Mutations in a minibinder against a Planctomycetia plasmid stabilization protein

The target was a plasmid stabilization protein from Planctomycetia, or possibly one domain of it.

Target sequence: MNGRISKRRAAERDLVDVFHYYLSKKTLKTARGFLTQAEATFERLAKMPSLGTRYHLPGRDDVEVRYMPISRFRMYIVFYRPATDGVEILRVIHGARDIESLAGLHPG

Starting binder sequence: MSLEELDEYFKNILKSARKAFDKLFSGDNFDKEKAAKALYAVYSAIYESSGYKPKYDYDDFLEIAKSLSKEELKEVGAELLYLFERQLKNA

A model of the two together, with the target as the first chain:
Amino acid sequence: MNGRISKRRAAERDLVDVFHYYLSKKTLKTARGFLTQAEATFERLAKMPSLGTRYHLPGRDDVEVRYMPISRFRMYIVFYRPATDGVEILRVIHGARDIESLAGLHPG
Amino acid sequence: MSLEELDEYFKNILKSARKAFDKLFSGDNFDKEKAAKALYAVYSAIYESSGYKPKYDYDDFLEIAKSLSKEELKEVGAELLYLFERQLKNA
Repeated sequence: MNGRISKRRAAERDLVDVFHYYLSKKTLKTARGFLTQAEATFERLAKMPSLGTRYHLPGRDDVEVRYMPISRFRMYIVFYRPATDGVEILRVIHGARDIESLAGLHPG
Repeated sequence: MSLEELDEYFKNILKSARKAFDKLFSGDNFDKEKAAKALYAVYSAIYESSGYKPKYDYDDFLEIAKSLSKEELKEVGAELLYLFERQLKNA
């Protein structure tokens, strides 16, 4: 009965990049902590896909993209879509970036 | 190019990487440079399985390896292998 979590390849690369960043700038403990909190956040979203805030893509009100900060790493934002039986994780992006210009949030 | 053939190719890379890490960390003659190369190979495969160039290069992984203990490097390897496995399951 738990919701399904699927991740686009871009989201998987985002996770690896943040893990590498924390390994290089902080500690392994912090880098693992990030992955743990990201997964916990994905699990919460899969159980209740409406928890995140609707993200309005310019000119695409027909596309439901939502976002939620990662617990304890709130500078990192999960972008996702509700799915029939869970969620699809689109990207994991540092909140200071220009999110509207990023690939992977728009349907191909 | 067959999606099934490509999927099998990367699944075999994952299997080989798991064996390589087991060998690297089970012996008494631990070599951090070989560990850094193995870490980078998995990281590169995560990118290459999506058709992209890796963002960080080998020297970044070598610096990480120099700064970590054998046990910490084993944990990094486990995390990268887990991420690669999850990516292949979601492809």

All structures were computed, not measured, as was every judgment of whether a mutation strengthened, weakened or preserved binding.

The first mutant was Y56Q. The binder's Tyr56, in a loop, lay against Asp17 and His20 on a target helix. Given this mutation, the model expected weaker binding, and the starting sequence remained the working design. No reliable pose emerged for the mutant. Glutamine may have been a poor substitute for a flat ring beside the target's histidine.

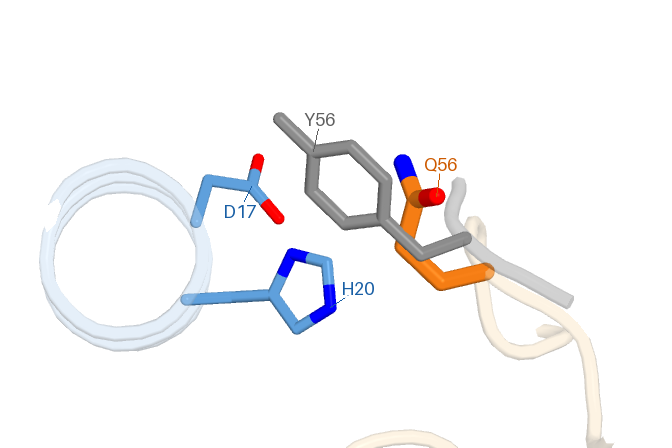
Y56Q beside target Asp17 and His20, with the old side chain gray, the new one orange and target residues blue. These views use one predicted model apiece and draw its polar contacts as dashes; the text goes by what most predictions agree on, which may be fewer bonds.

Next came L68Y, at a binder loop position where leucine had no consistent contact with the target. Predicted binding was enhanced, and this became the working design. Tyr68 hydrogen-bonded to the target backbone at Leu23 and Thr27 and rested against Leu23, Lys26 and Leu28. Tyrosine probably suited this junction of helix and loop because its ring could cover nonpolar carbons while its hydroxyl reached exposed backbone. The gain came despite some lost packing by the binder's Asp60, Val76 and Glu79.

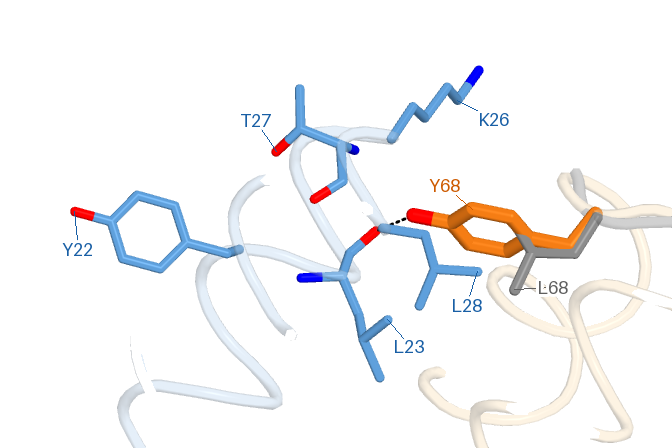
L68Y with target Tyr22, Leu23, Lys26, Thr27 and Leu28.

Y68K+A91E replaced that tyrosine and the binder's last residue, Ala91, which only grazed the target's Arg9. Bearing both mutations, the binder was predicted to bind far less strongly, and the pair was dropped. The complex could not be modelled with confidence. Trading the ring for a positive charge near the target's Lys26 was a plausible cause, but neither mutation was tested alone.

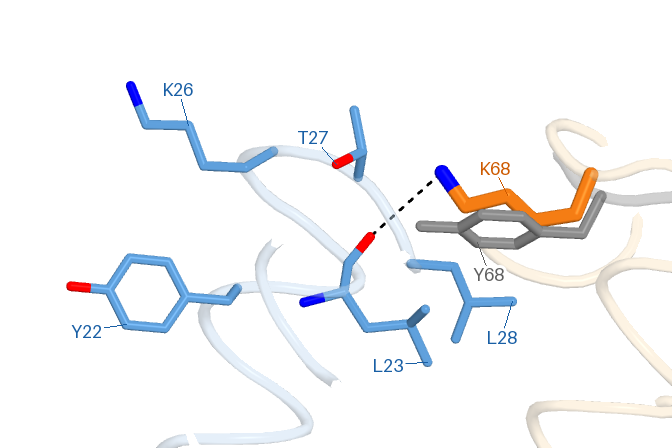
Y68K with target Leu23, Lys26, Thr27 and Leu28.

Y68H put a smaller ring in place of the tyrosine that spanned target Leu23 to Leu28. Grafting it onto the working design loosened the predicted grip, so tyrosine stayed. His68 touched only Leu23 and made neither backbone hydrogen bond. The binder's Tyr43 and Lys55 picked up contacts with target Asp17, apparently without making up the loss. Histidine seemed too short to do the tyrosine's job.

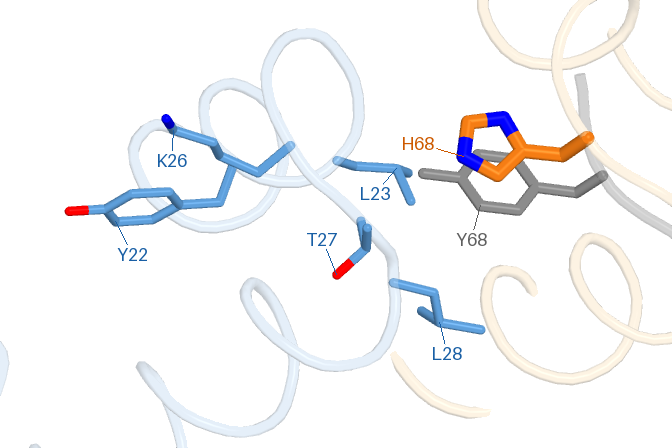
Y68H with target Leu23, Lys26, Thr27 and Leu28.

A91G removed the terminal methyl group from beside the target's Arg9. In predicted binding the mutant was essentially unchanged, and it was not kept. Gly91 brushed Arg9 just as lightly, suggesting that the methyl had contributed little.

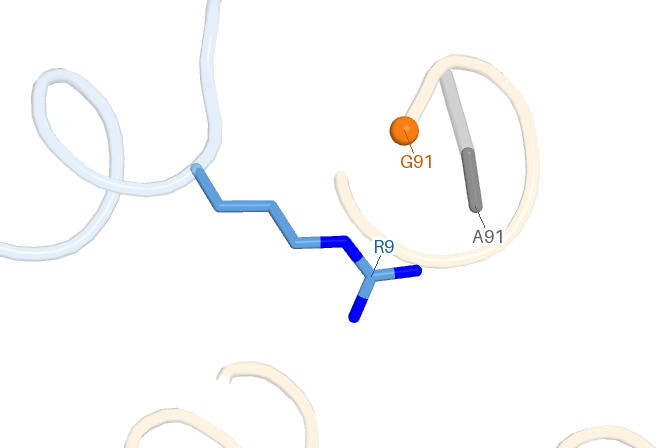
A91G next to target Arg9.

E72R reversed a charge on the binder's fourth helix, where Glu72 lay against target Leu28. With this mutation the model expected much weaker binding, and Glu72 was retained. There was no trustworthy pose to inspect. One possibility was repulsion, since this part of the target carried the positive Lys26 and Arg32.

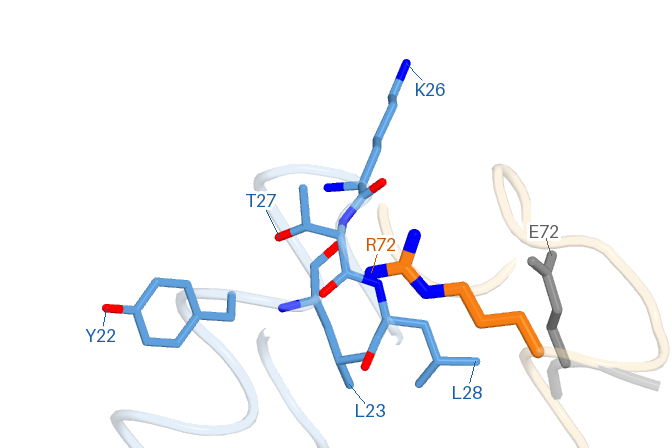
E72R laid onto the earlier design's pose, with target Lys26, Thr27 and Leu28.

Y68H+E72Y changed two binder residues that both touched target Leu28, one of them also bonded to the nearby backbone. Computed binding was greatly diminished, and neither mutation went forward. Again the binder could not be placed reliably. Y68H alone had cost less, so tyrosine at 72 probably added to the damage, through its bulk or the loss of the acid.

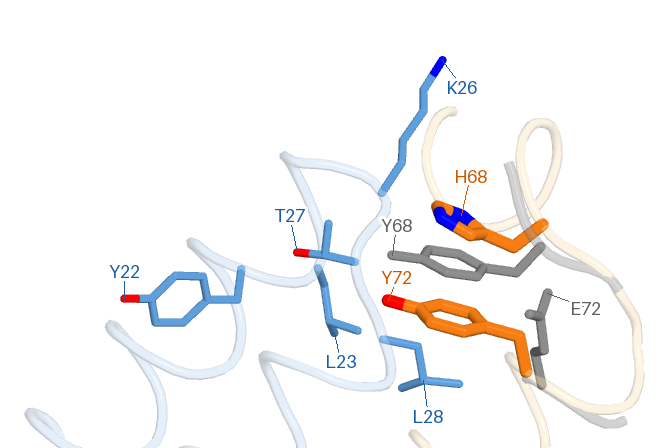
Y68H+E72Y laid onto the earlier design's pose, with target Leu23, Lys26, Thr27 and Leu28.

E79M altered a fourth-helix glutamate that touched the target's Phe19 and Leu35 and formed a salt bridge with Arg32. The mutant was predicted to bind with about the same strength, and the working design stood. Met79 kept the Phe19 and Leu35 contacts without the bridge. The binder's Tyr68 moved its hydrogen bond from target Thr27 to Leu28, and both it and Ser67 left Lys26. A more hydrophobic side chain may have offset the missing charge pair.

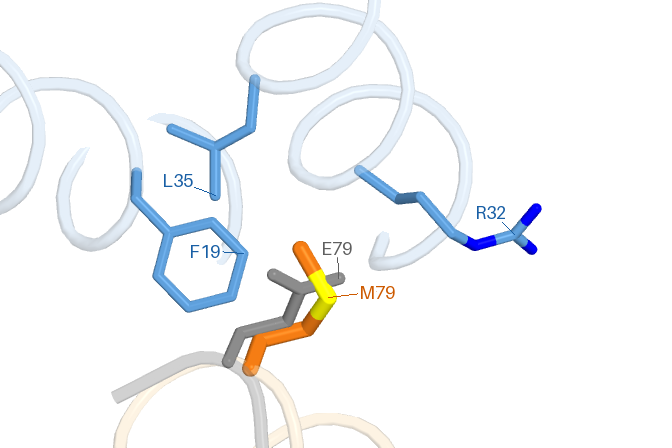
E79M with target Phe19, Arg32 and Leu35.

Y56H returned to the binder loop tyrosine, which in the working design lay against target His20. Adding it tightened the predicted grip, and it was carried forward. His56 still rested on His20, while the neighboring binder Lys55 gained a salt bridge to target Asp17. The binder's Ile64 lost its packing with His20. A compact ring may have preserved the flat contact that glutamine could not offer while leaving the lysine room to reach the acid.

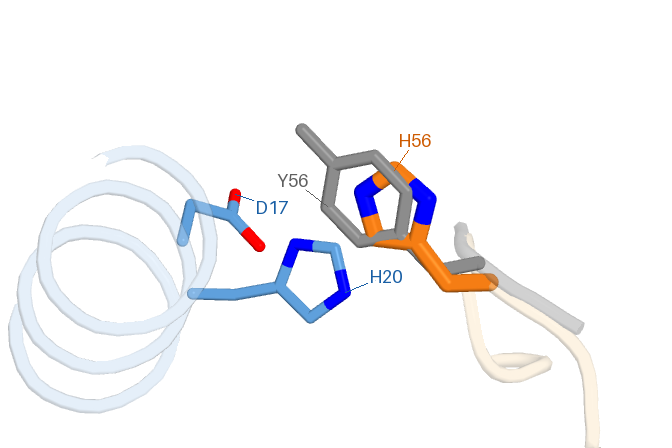
Y56H with target Asp17 and His20.

A91N placed an amide at the binder's end, where alanine scarcely met target Arg9. Modelled binding was about the same, so alanine stayed. Asn91 did hydrogen-bond to Arg9, but a bond at a presumably mobile chain end, in competition with water, may have been worth little.

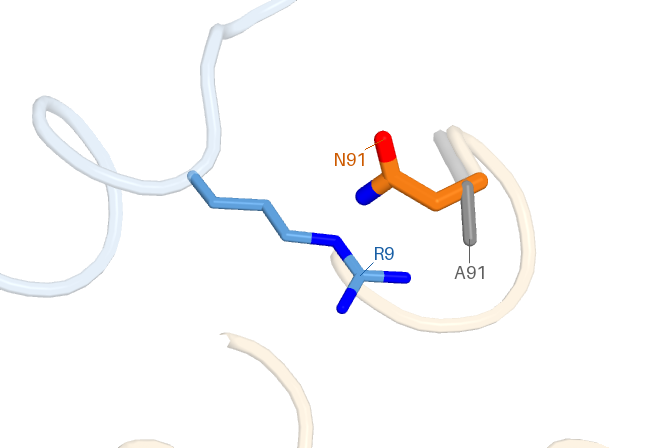
A91N next to target Arg9.

L83M+Q87F changed two residues of the binder's fourth helix, Leu83 against target Val16 and Leu35, and Gln87 against Glu12. Given the pair, the model expected roughly unaltered binding, and it was set aside. Met83 added target Phe19 to its contacts, and Phe87 lay against Arg9 and Glu12, with a backbone hydrogen bond to Arg9. The binder's Ser50 and Glu75 lost packing with target Arg9 and Arg32, respectively, so gains and losses may have cancelled.

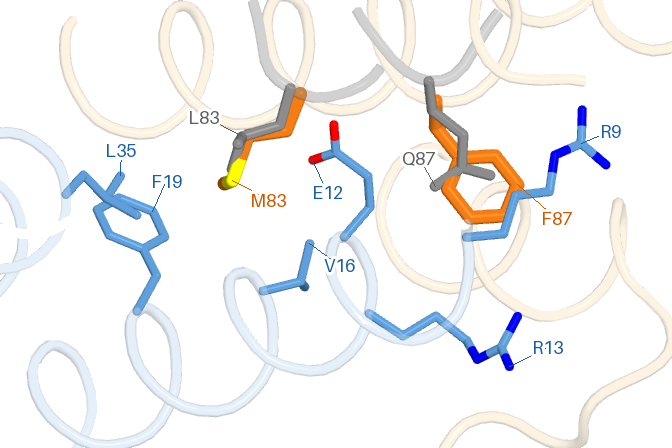
L83M+Q87F with target Arg9, Glu12, Val16, Phe19 and Leu35.

V76L added a carbon to a fourth-helix valine seated among the target's Phe19, Leu23 and Leu28. Predicted binding fell sharply, and valine was kept. Leu76 touched the same residues, but the binder's Ser67 and Tyr68 came away from target Lys26, and the tyrosine's hydrogen bond switched from Thr27 to Leu28. Crowding of an already filled space was plausible. However, E79M had caused the same rearrangement at no apparent cost, so the contacts alone did not explain the drop.

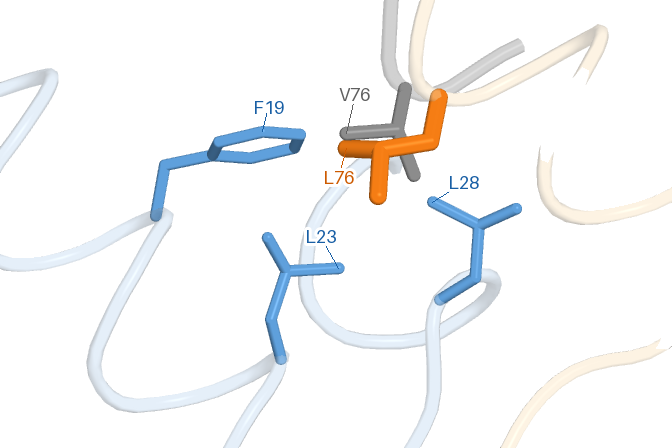
V76L with target Phe19, Leu23 and Leu28.

S50T+E75P involved two binder helices. Ser50, on the second, touched target Arg9 and hydrogen-bonded to Arg13, while Glu75, on the fourth, touched Leu28 and formed a salt bridge with Arg32. With both mutations, predicted binding strength was about level, and neither was adopted. Thr50 reproduced the serine's contacts, as might be expected with the hydroxyl preserved. Pro75 only rested against Arg32. That bridge may have been dispensable, or offset by new packing of the binder's Tyr47 on target Val16 and Asp17.

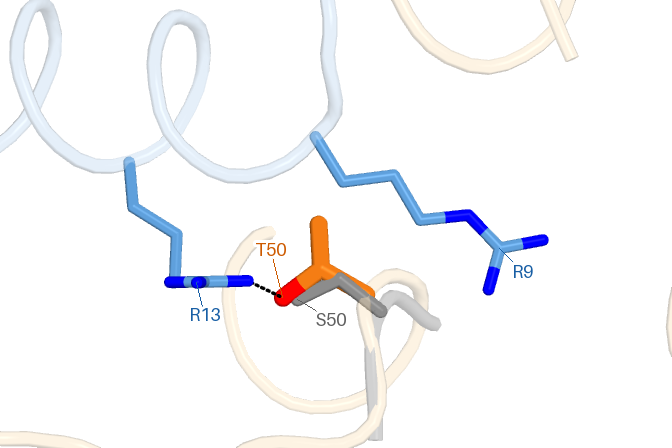
S50T with target Arg9 and Arg13.

L80F+Q87M altered the fourth helix again, where Leu80 met target Phe19 and Gln87 met Glu12. Together the mutations improved the computed grip and entered the working design. Phe80 reached target Leu23 as well as Phe19, while Met87 remained against Glu12. Fuller coverage of the hydrophobic patch by the larger ring was an attractive explanation, but the two contributions were not separated.

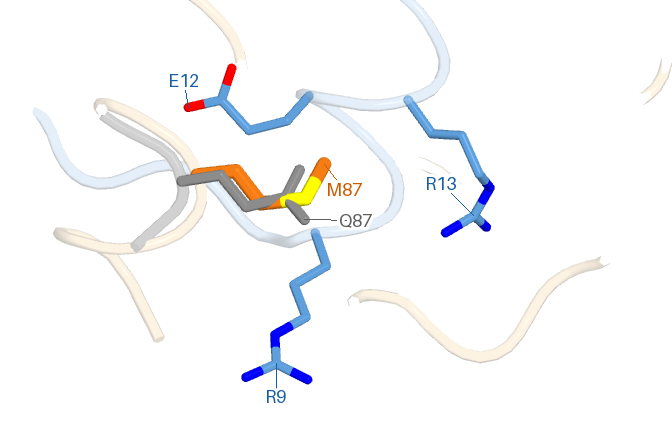
Q87M with target Arg9, Glu12 and Arg13.

N90E replaced an asparagine in the binder's tail that hydrogen-bonded to target Glu12. The mutant's predicted binding was little changed, and it was not taken up. Glu90 instead touched target Ser6 and hydrogen-bonded to the backbone of Lys7. The tail seemed to have exchanged one polar contact for another of similar value.

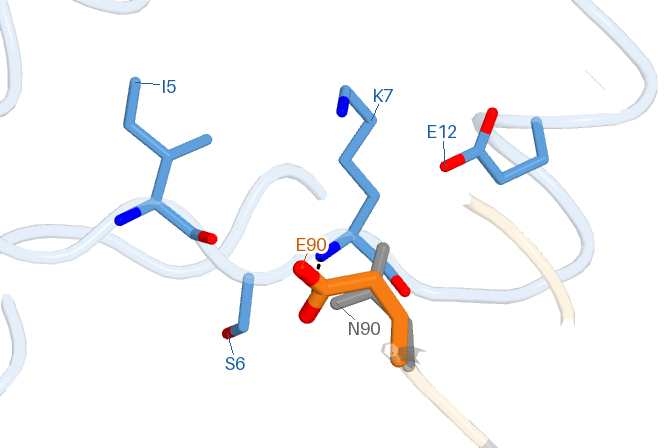
N90E with target Ser6, Lys7 and Glu12.

R86L+N90A removed that same asparagine along with the binder's Arg86, near the end of the fourth helix. The arginine formed a salt bridge with target Glu39 but also sat close to the like-charged Lys7. Given both mutations, the model expected stronger binding, and they were carried forward. Leu86 only skimmed target Glu12, Ala90 lay against Arg9, and the binder's Ala91 made a backbone-to-backbone hydrogen bond with Lys7. The binder's Leu83 and Met87 gained target Phe19 and Arg13, respectively, though Ser49 lost its backbone bond to Arg9. Less repulsion and a smaller tail residue may have let this end settle closer, but neither mutation could be credited alone.

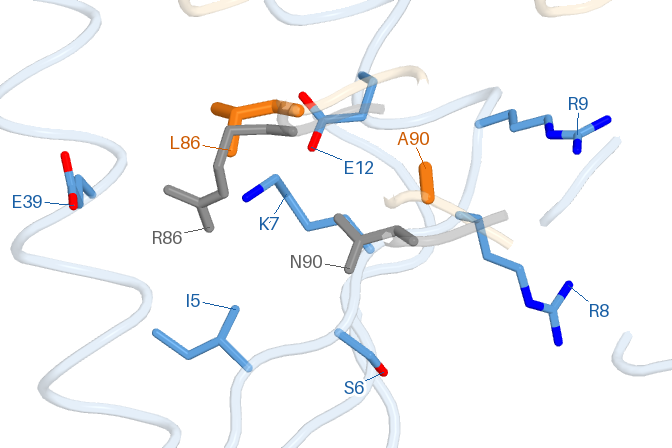
R86L+N90A with target Lys7, Arg9, Glu12 and Glu39.

I64S+M87Q made two binder positions polar. Ile64, on the third helix, lightly touched target His20 and Leu23, and Met87 lay across Arg9, Glu12 and Arg13. Predicted binding was severely diminished, and both mutations were discarded. Ser64 touched target Ser24, while Gln87 kept only Arg9, to which it made a backbone hydrogen bond. The binder also lost the bond from Asp60 to target His20 and its packing on Lys26. Reduced nonpolar coverage at either site could have been responsible, as could poorer support for the binder's own fold without Ile64.

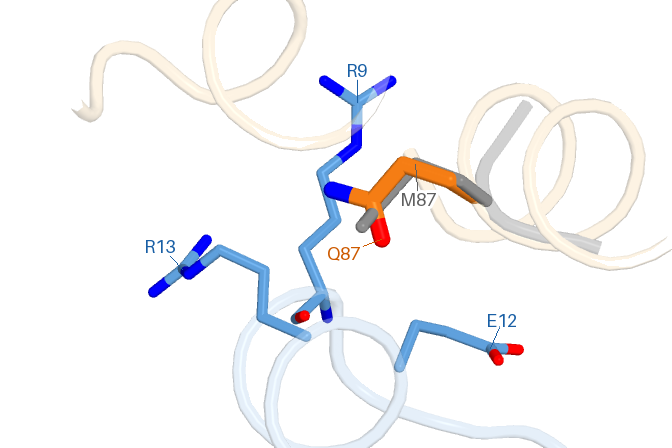
M87Q with target Arg9, Glu12 and Arg13.

E79Q neutralized the binder glutamate that now touched target Phe19 and Arg32 and formed a salt bridge with the latter. The mutant was predicted to bind far less strongly, and glutamate stayed. The pose shifted, Gln79 touched only Phe19, and the binder lost its contacts with target Lys26 and the Thr27 backbone. Since methionine had been tolerated in an earlier design, charge alone was an incomplete explanation. Glutamine perhaps gave up the bridge without offering hydrophobic packing in return.

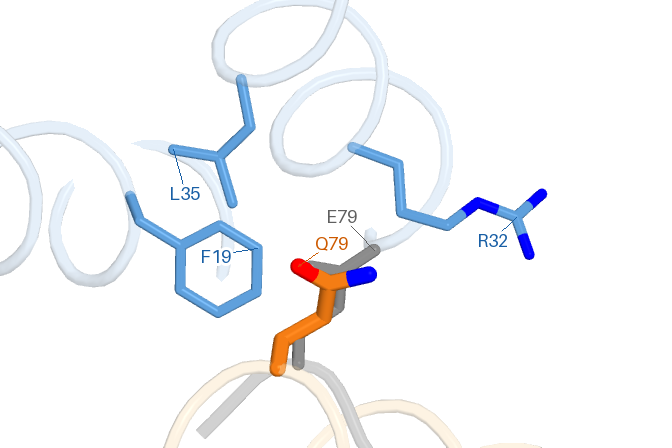
E79Q with target Phe19, Arg32 and Leu35.

The best design overall carried Y56H+L68Y+L80F+R86L+Q87M+N90A. It was predicted to bind far better than the starting binder, with a confidently modelled interface.

Final binder sequence: MSLEELDEYFKNILKSARKAFDKLFSGDNFDKEKAAKALYAVYSAIYESSGYKPKHDYDDFLEIAKSYSKEELKEVGAEFLYLFELMLKAA

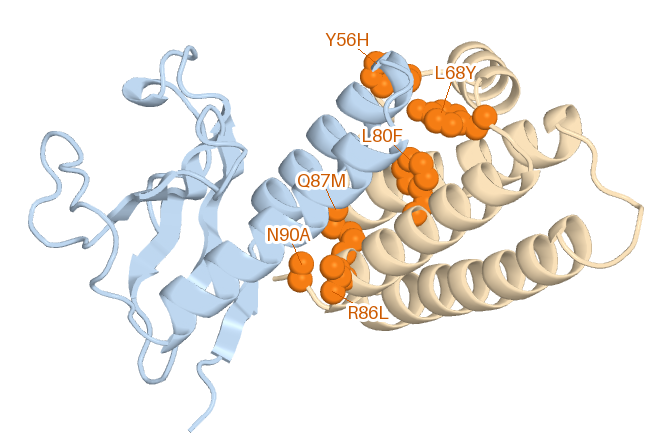
The final complex, with the target pale blue, the binder pale orange and side chains that differ from the start shown as orange spheres.

Overall, the predictions favored close-fitting nonpolar cover for the target's Val16, Phe19, Leu23, Leu28 and Leu35, supplied by binder Tyr43, Ile46, Tyr47, Val76, Phe80 and Leu83. At binder position 68 they favored tyrosine, which could both pack and reach the target backbone. At 56 they favored histidine against target His20, with Lys55 paired to Asp17. Acidic residues suited positions 72 and 79, although methionine was tolerated at 79. Target Arg9, Glu12 and Arg13 were well served by a hydroxyl at binder position 50 and by Leu86, Met87 and Ala90, which were assessed only in combinations.

The predictions argued against leucine at binder position 76, arginine at 72, glutamine at 56 or 79, a shorter ring at 68, and making 64 and 87 polar together. New hydrogen bonds from side chains at 90 and 91 brought no expected benefit on their own.